# Side-chain choices in a minibinder for a DUF2147 protein

The binder covers a surface of strands and adjoining loops on its target, a DUF2147 domain-containing protein from Roseobacteraceae. Its 63 residues meet this mix of hydrophobic, polar and charged groups mainly through the first helix, the third helix and a C-terminal tail.

Target sequence: MPRLGPALFGGALALWAGAVQAGSPVGTWLTEPDKKGQTAHVVAKPCGQALCGTITRAFDAQGNPIAHPNVGKRLFWDMVPQGDVYAGRAFVPAHNREYDGTLKVSGAKMTVKGCLGPVCQSQTWHRVD

Starting binder: EKGFTPGEMKIMERAFDRYFKDQGMSPEEARKKAEKMMAKSLEAQKKMLQKVLKYYFSFMESQ

Backbone model:
């Protein structure tokens, strides 16, 4: 007899999916400030079988919303689970270049890392939502 | 032990040149120092690249 899989009542699968959502990069994150004290909201959400992140708002050093040419830019894509991180591609606007990137969520923080070959740099973003 | 690909080496050399100019070197001095860095050990290149990437790592600044 084929067993009715996890979808029968949605119990185990639904709980498993919910737990994954709670610890995932999905949501809105506040970046570290740049040299002018500017920050941004980055929204991470599903895009196909992976996660993508896009700048949706920018703020000045006092936290006031501002217009900024980087609003609308995709900062990371193809982010898929790989051990304790999500791994994919990242774009660093200050370099105008793509890098290998990772996202690691720990509570209300997310470590966003970009690498050029064996050399990496990271920021810690804070969950807004 | 893990090094840089030829493409990564090109990116790195350009990043060094930009960094040295931003530190106040003339274009000729910056180019020469970047070339000297590319002839150094892998460890020295990694250390310098770490410094350069830290200086420029921002999502709000453009080119």
């Amino acid at each position: 007899m084929p067993r009715l899989g996890p979808a029968l009542f949605g119990g185990a699968l639904a709980l498993w999916a919910g737990a994954v959502q709670a610890g995932s990069p999905v949501g809105t994150w506040l970046t570290e400030p740049d040299k002018k004290g500017q920050t941004a909201h980055v929204v991470a959400k599903p895009c196909g079988q992976a996660l993508c992140g896009t700048i949706t708002r920018a703020f000045d050093a006092q936290g006031n919303p501002i217009a900024h040419p980087n609003v609308g830019k995709r900062l990371f894509w193809d982010m898929v689970p790989q051990g304790d991180v999500y791994a994919g591609r990242a774009f660093v606007p200050a370099h105008n270049r793509e890098y290998d990137g990772t996202l690691k969520v720990s509570g209300a923080k997310m470590t966003v890392k970009g690498c050029l070959g064996p050399v990496c740099q990271s920021q810690t973003w804070h969950r807004v939502d | 032990e893990k090094g840089f690909t030829p493409g990564e080496m090109k990116i790195m050399e350009r990043a060094f040149d930009r960094y040295f100019k931003d530190q106040g070197m003339s274009p000729e001095e910056a180019r020469k120092k970047a070339e000297k860095m590319m002839a150094k050990s892998l460890e020295a290149q990694k250390k310098m690249l770490q410094k350069v990437l830290k200086y420029y790592f921002s999502f709000m600044e453009s080119q």

All structures here are modeled, so read every effect on binding as a prediction, not a measurement. Each variant carries substitutions in the binder and is compared with the template, the best design so far.

## Phe4Tyr, Tyr56Ser and Phe59Leu

Problem: Binder Phe4 rests on target Pro118 and Val119, Tyr56 on target His95, and Phe59 on target Leu75, Gln123 and Trp125. What happens when all three aromatics change?

Solution: Computed binding goes down sharply, and the template stays. The variant cannot be placed reliably on the target. Losing two rings may remove important packing, but no single substitution can be blamed.

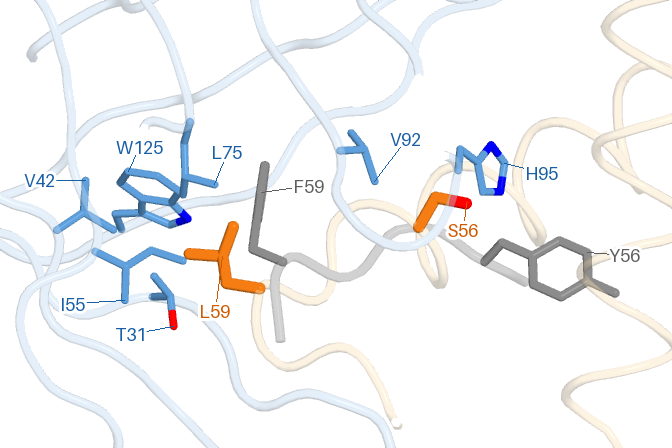
Phe59Leu and Tyr56Ser near target Leu75, His95 and Trp125, with old side chains gray, new ones orange and target residues blue. These views use one predicted model apiece and draw its polar contacts as dashes; a bond that most other predictions lack is treated as absent in the text.

## Arg14Glu

Problem: In the first helix, binder Arg14 lies close to target Arg97. What does reversing its charge do?

Solution: The predicted effect is positive. Glu14 forms a salt bridge with Arg97, probably turning repulsion into attraction, and binder Glu61 also pairs with target Lys35. This variant becomes the template.

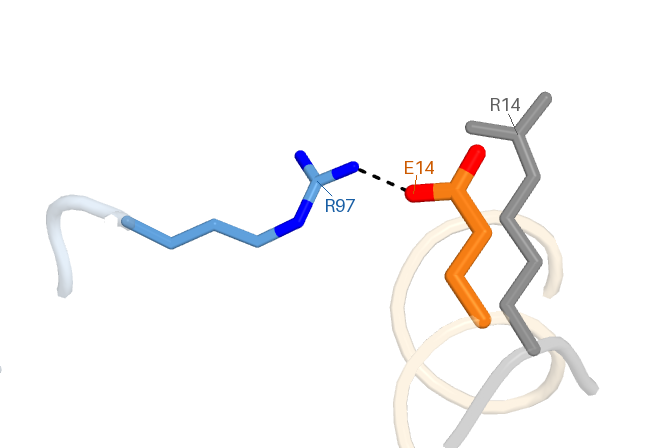
Arg14Glu beside target Arg97.

## Phe59Val

Problem: In the tail, Phe59 touches target Leu75, Gln123 and Trp125, and its backbone hydrogen-bonds to target Asn70. How does valine compare?

Solution: It is predicted to be harmless, though it is not adopted. Valine keeps all these contacts except Gln123 and adds target Thr31 and Ile55, suggesting that a smaller hydrophobic group suffices.

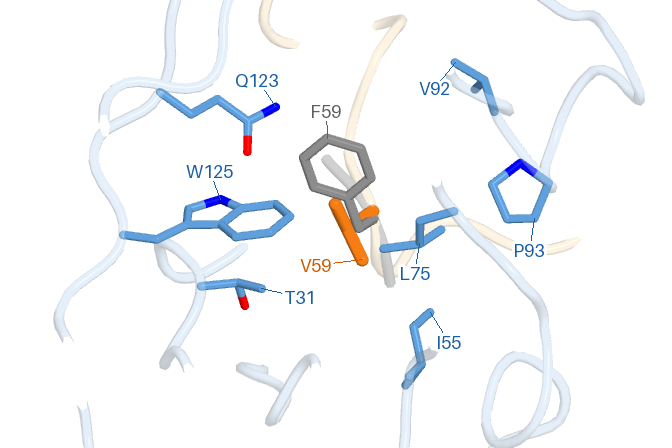
Phe59Val among target Thr31, Ile55, Leu75 and Trp125.

## Tyr55Glu, Met60Lys and Ser62Trp

Problem: Binder Tyr55 leans on target Lys35, while Ser62 only grazes the surface. Met60 nestles among target Asp34, Gln38, Thr39, Ala40, Ala58 and His68. What follows from introducing two charges and a bulky ring?

Solution: The combination is expected to hurt and is dropped. Glu55 pairs with target Lys35 and Trp62 meets target Pro93, but Lys60 leaves the methionine's site and binder Phe59 loses contacts. The loosened tail probably outweighs the gains.

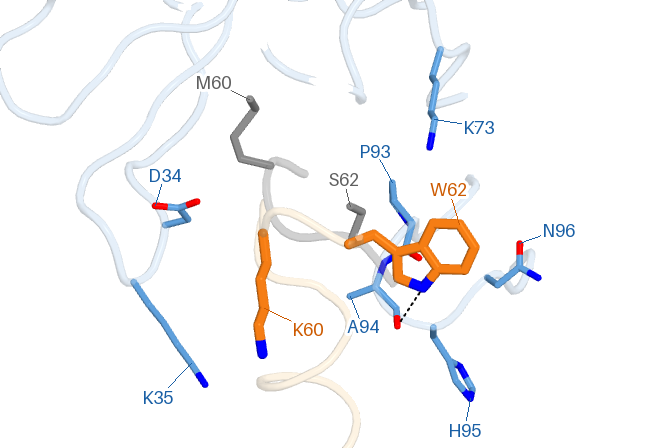
Met60Lys and Ser62Trp with target Asp34, Lys35 and Pro93.

## Glu61Asp

Problem: Tail residue Glu61 forms a salt bridge with target Lys35 and a backbone hydrogen bond with target Ala94, but sits near the target's acidic Asp34. Does a shorter acid matter?

Solution: Computed binding holds steady, and the template is kept. Asp61 makes only faint contact, so lost attraction and relieved repulsion may cancel.

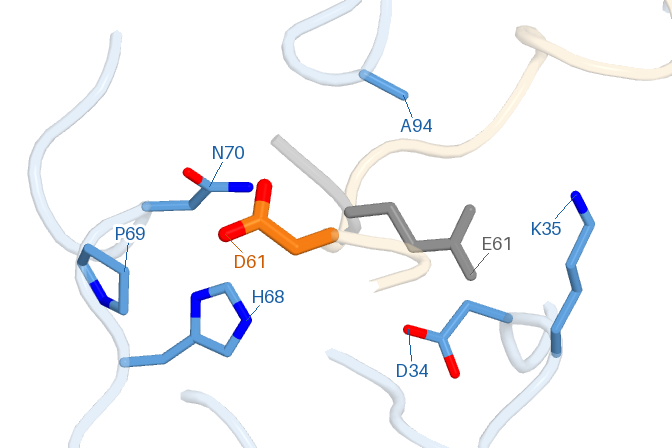
Glu61Asp near target Asp34, Lys35 and Asn70.

## Leu53Arg, Lys54Ala and Glu61Ala

Problem: In the third helix, Leu53 touches target Val119 and Lys54 touches target Gln121, while the tail's Glu61 pairs with target Lys35. How do an arginine and two alanines fare?

Solution: They are predicted to destabilize the complex greatly and are discarded. No dependable binding arrangement emerges. Placing a charge against hydrophobic Val119 is a plausible cause, though it is not tested alone.

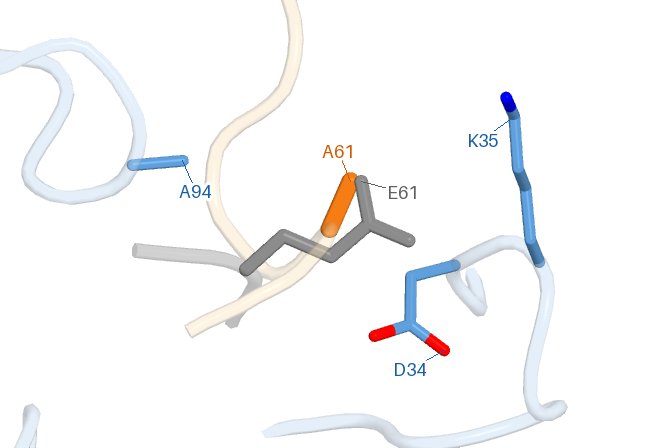
Glu61Ala with target Asp34, Lys35 and Ala94.

## Arg18Asp

Problem: From the first helix, Arg18 hydrogen-bonds to the backbone of target Ala94. What does a short acid do here?

Solution: Computed binding goes up, and Asp18 joins the template. It hydrogen-bonds to target His95 and forms a salt bridge with target Arg97. As at position 14, a negative charge seems to suit the neighborhood of that arginine.

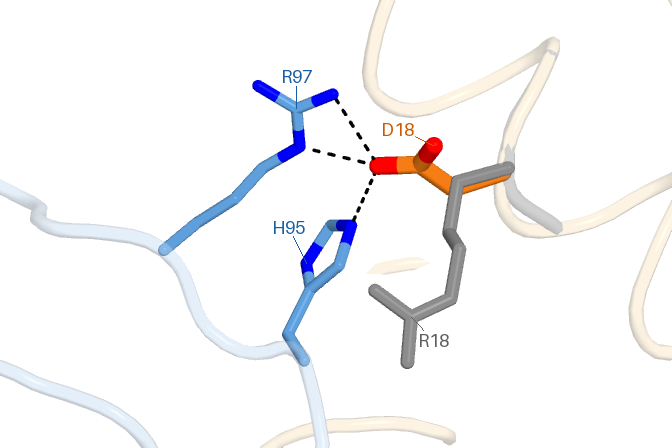
Arg18Asp with target His95 and Arg97, the old binder overlaid on the new pose.

## Lys33Leu, Lys46Ile and Glu61Asp

Problem: Lys33, in the second helix, has no lasting target contact. Lys46, in the third, lies against target Pro118 and Val119, and Glu61 against target Asp34 and Lys35. What is the joint effect of changing them?

Solution: The predicted effect is negative, so the template stands. Leu33 stays off the target and Asp61 pairs with Lys35, but Ile46 merely brushes Val119. Binder Lys2 and Phe4 lose contacts on that same patch, which may explain the decline.

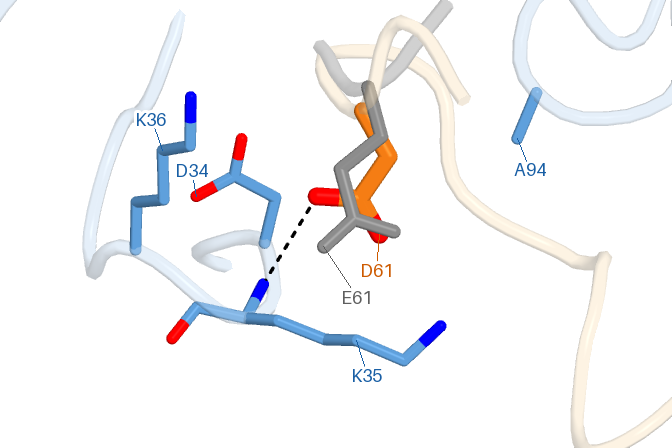
Glu61Asp beside target Asp34, Lys35 and Lys36.

## Glu61Ser

Problem: Binder Glu61 touches both acidic Asp34 and basic Lys35 on the target. What if it becomes small and neutral?

Solution: Little changes in predicted binding, and glutamate stays. Ser61 hardly reaches the target, suggesting that this side chain contributes little overall.

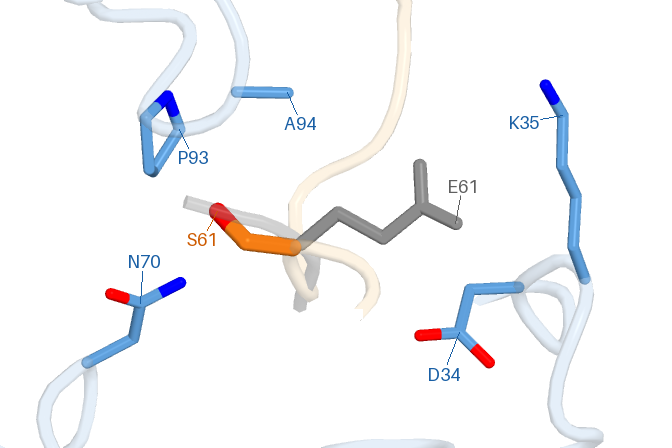
Glu61Ser near target Asp34, Lys35 and Ala94.

## Lys46Ile

Problem: Binder Lys46 lies along the nonpolar target residues Pro118 and Val119. How does isoleucine behave as the only change?

Solution: It is predicted to be harmful and is left out. Ile46 makes no lasting contact, binder Lys2 loses Pro118, and binder Phe4 loses Val119. Lysine's long, flexible chain probably reaches where branched isoleucine cannot, which could also account for the earlier triple variant containing Ile46.

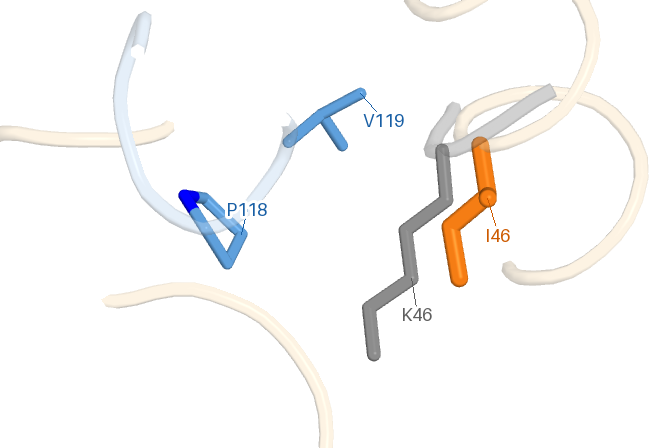
Lys46Ile with target Pro118 and Val119.

## Glu13Arg

Problem: Glu13 sits in the first helix without a consistent target contact. Does reversing this charge register?

Solution: The predicted effect is neutral, leaving the template unchanged. Arg13 also finds no partner, so charge on this helix seems to matter mainly where it meets the target.

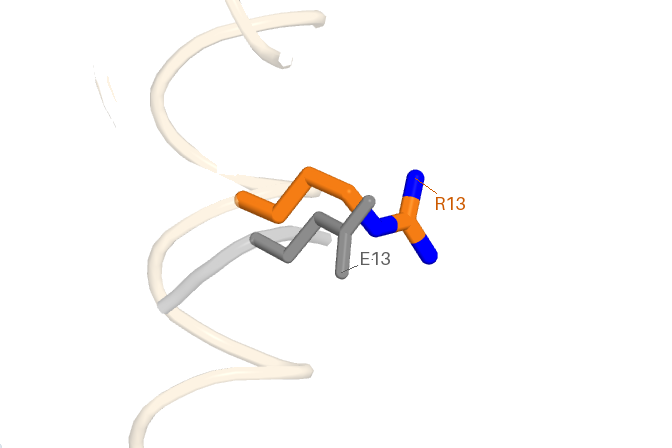
Glu13Arg, with no target residue near enough to draw.

## Glu8Gln

Problem: In the first helix, Glu8 contacts target Leu116 and Gly117, near the like charge of target Asp100. What comes of neutralizing it?

Solution: Computed binding stays about level, and Glu8 remains. Gln8 keeps only the Leu116 contact, so any relief from repulsion may be small or offset by lost packing.

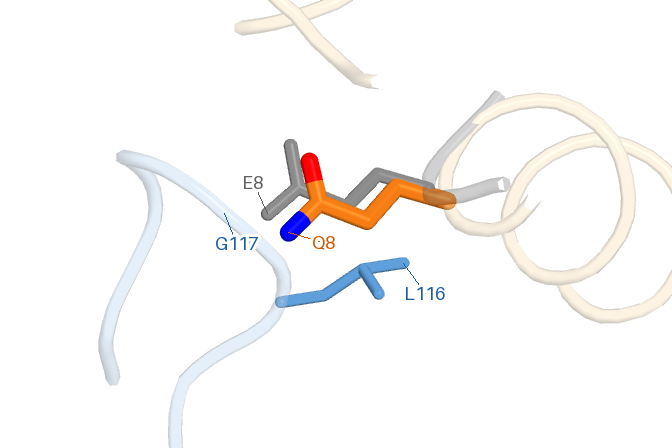
Glu8Gln beside target Leu116 and Gly117.

## Glu8Ala, Phe57Ile and Met60Glu

Problem: Binder Glu8 touches target Leu116 and Gly117, and Phe57 spans target Val92, Lys113, Gly114 and Gln121 through Gln123. Met60 occupies its site around target Ala40 and His68. How does the complex respond when all three change?

Solution: The variant is expected to hurt badly and is set aside. Ala8 scarcely meets the target, Ile57 retains only Val92 and Gln121, and Glu60 leaves its site. Lost aromatic packing and an acid repelled by target Asp34 could both contribute.

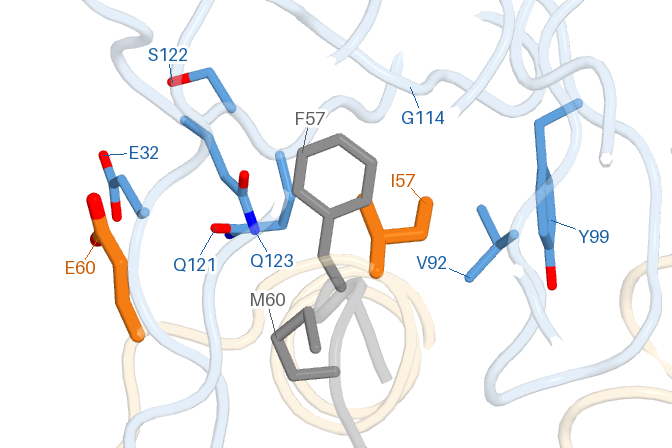
Met60Glu and Phe57Ile with target Glu32, Val92 and Gln121, the old binder overlaid on the new pose.

## Ala15Leu, Ser58Asn and Ser62Val

Problem: Ala15, in the first helix, skims target His95 and Tyr99. In the tail, Ser58 makes only light contacts and Ser62 hydrogen-bonds to target Asn70. What do larger side chains bring?

Solution: Together they are predicted to stabilize the complex, and all three enter the template. Leu15 settles against target His95 and Arg97 as binder Asp18 releases His95. Val62 meets target Pro69, while Asn58 remains peripheral. Added hydrophobic packing is the likely benefit, though the individual shares are unknown.

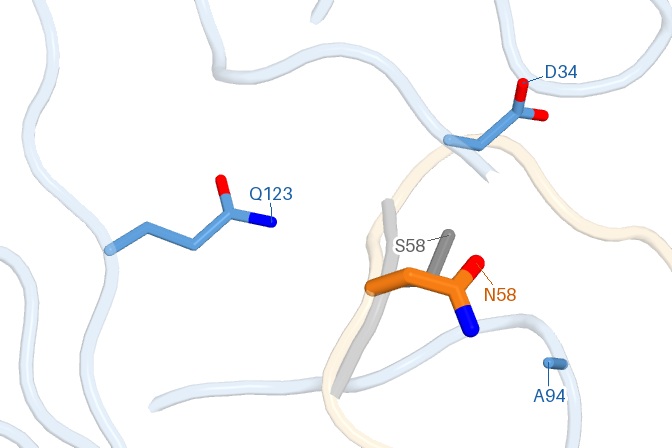
Ser58Asn near target Asp34, Ala94 and Gln123.

## Glu61Asp alongside Val62

Problem: Binder Glu61 now pairs with target Lys35, and its backbone hydrogen-bonds to target Asn70. Does shortening it matter in this setting?

Solution: The substitution is predicted to be harmless but is not carried forward. Asp61 preserves both interactions, and its closeness to target Asp34 apparently costs little.

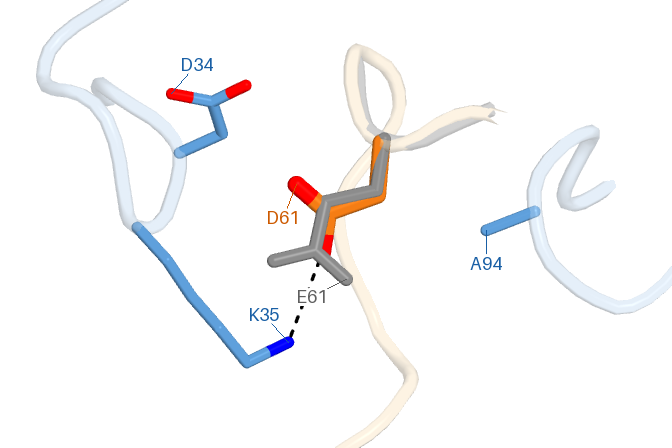
Glu61Asp with target Asp34, Lys35 and Ala94.

## Ile11Met, Lys46Met and Met60Arg

Problem: Ile11, in the first helix, touches target Leu116, and Lys46 touches target Pro118 and Val119. Met60 fills its site, with backbone hydrogen bonds to target His68 and Asn70. What do three flexible replacements do?

Solution: Computed binding goes down, and the template is retained. Met11 adds contacts with target Arg97 and Tyr99, and Met46 keeps the lysine's partners. Arg60, however, loses its hold, and binder Phe59 and Val62 each shed a contact. The disturbed tail is the likeliest cause, although Met60Arg is not isolated.

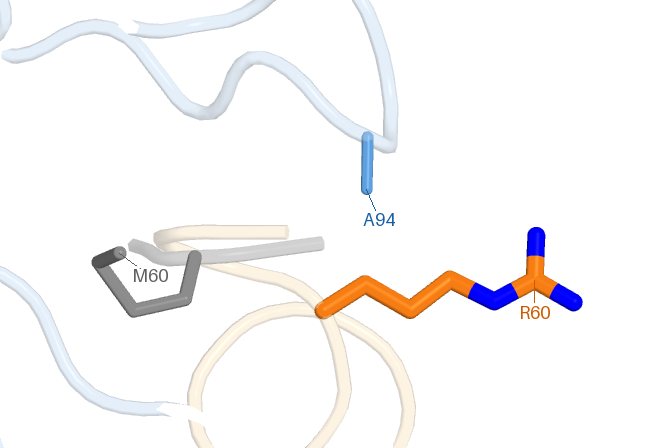
Met60Arg with target Ala94, the old binder overlaid on the new pose.

## The resulting design

The best design carries Arg14Glu, Ala15Leu, Arg18Asp, Ser58Asn and Ser62Val, and its predicted binding is far better than that of the starting binder.

Final binder: EKGFTPGEMKIMEELFDDYFKDQGMSPEEARKKAEKMMAKSLEAQKKMLQKVLKYYFNFMEVQ

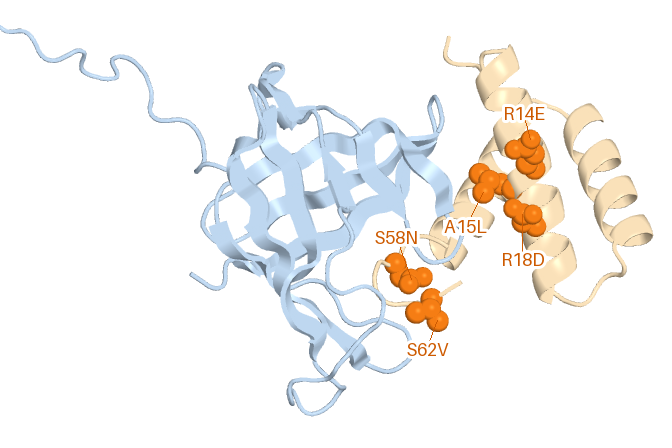
The whole final complex, with the target pale blue, the binder pale orange and side chains that differ from the start as orange spheres.

## What does this target want from a binder?

Near target Arg97, the predictions favor acids over arginines at binder positions 14 and 18. They also favor a combination that places leucine at 15, against target His95 and Arg97, and valine at 62, against target Pro69.

Target Leu116, Pro118 and Val119 form a hydrophobic patch covered by binder Phe4, Ile11, Leu49 and Leu53, together with a long, unbranched side chain at 46. In the tail, the favored designs keep a broad aromatic at 57, a hydrophobic residue such as phenylalanine or valine at 59, and methionine at 60. Positions 8, 13 and 61 tolerate the single substitutions tried.

The predictions argue against isoleucine at 46. They also discourage a charge at 60, where lysine, glutamate and arginine all leave the methionine's site, and more tentatively arginine at 53, although the evidence at both positions comes only from combined substitutions.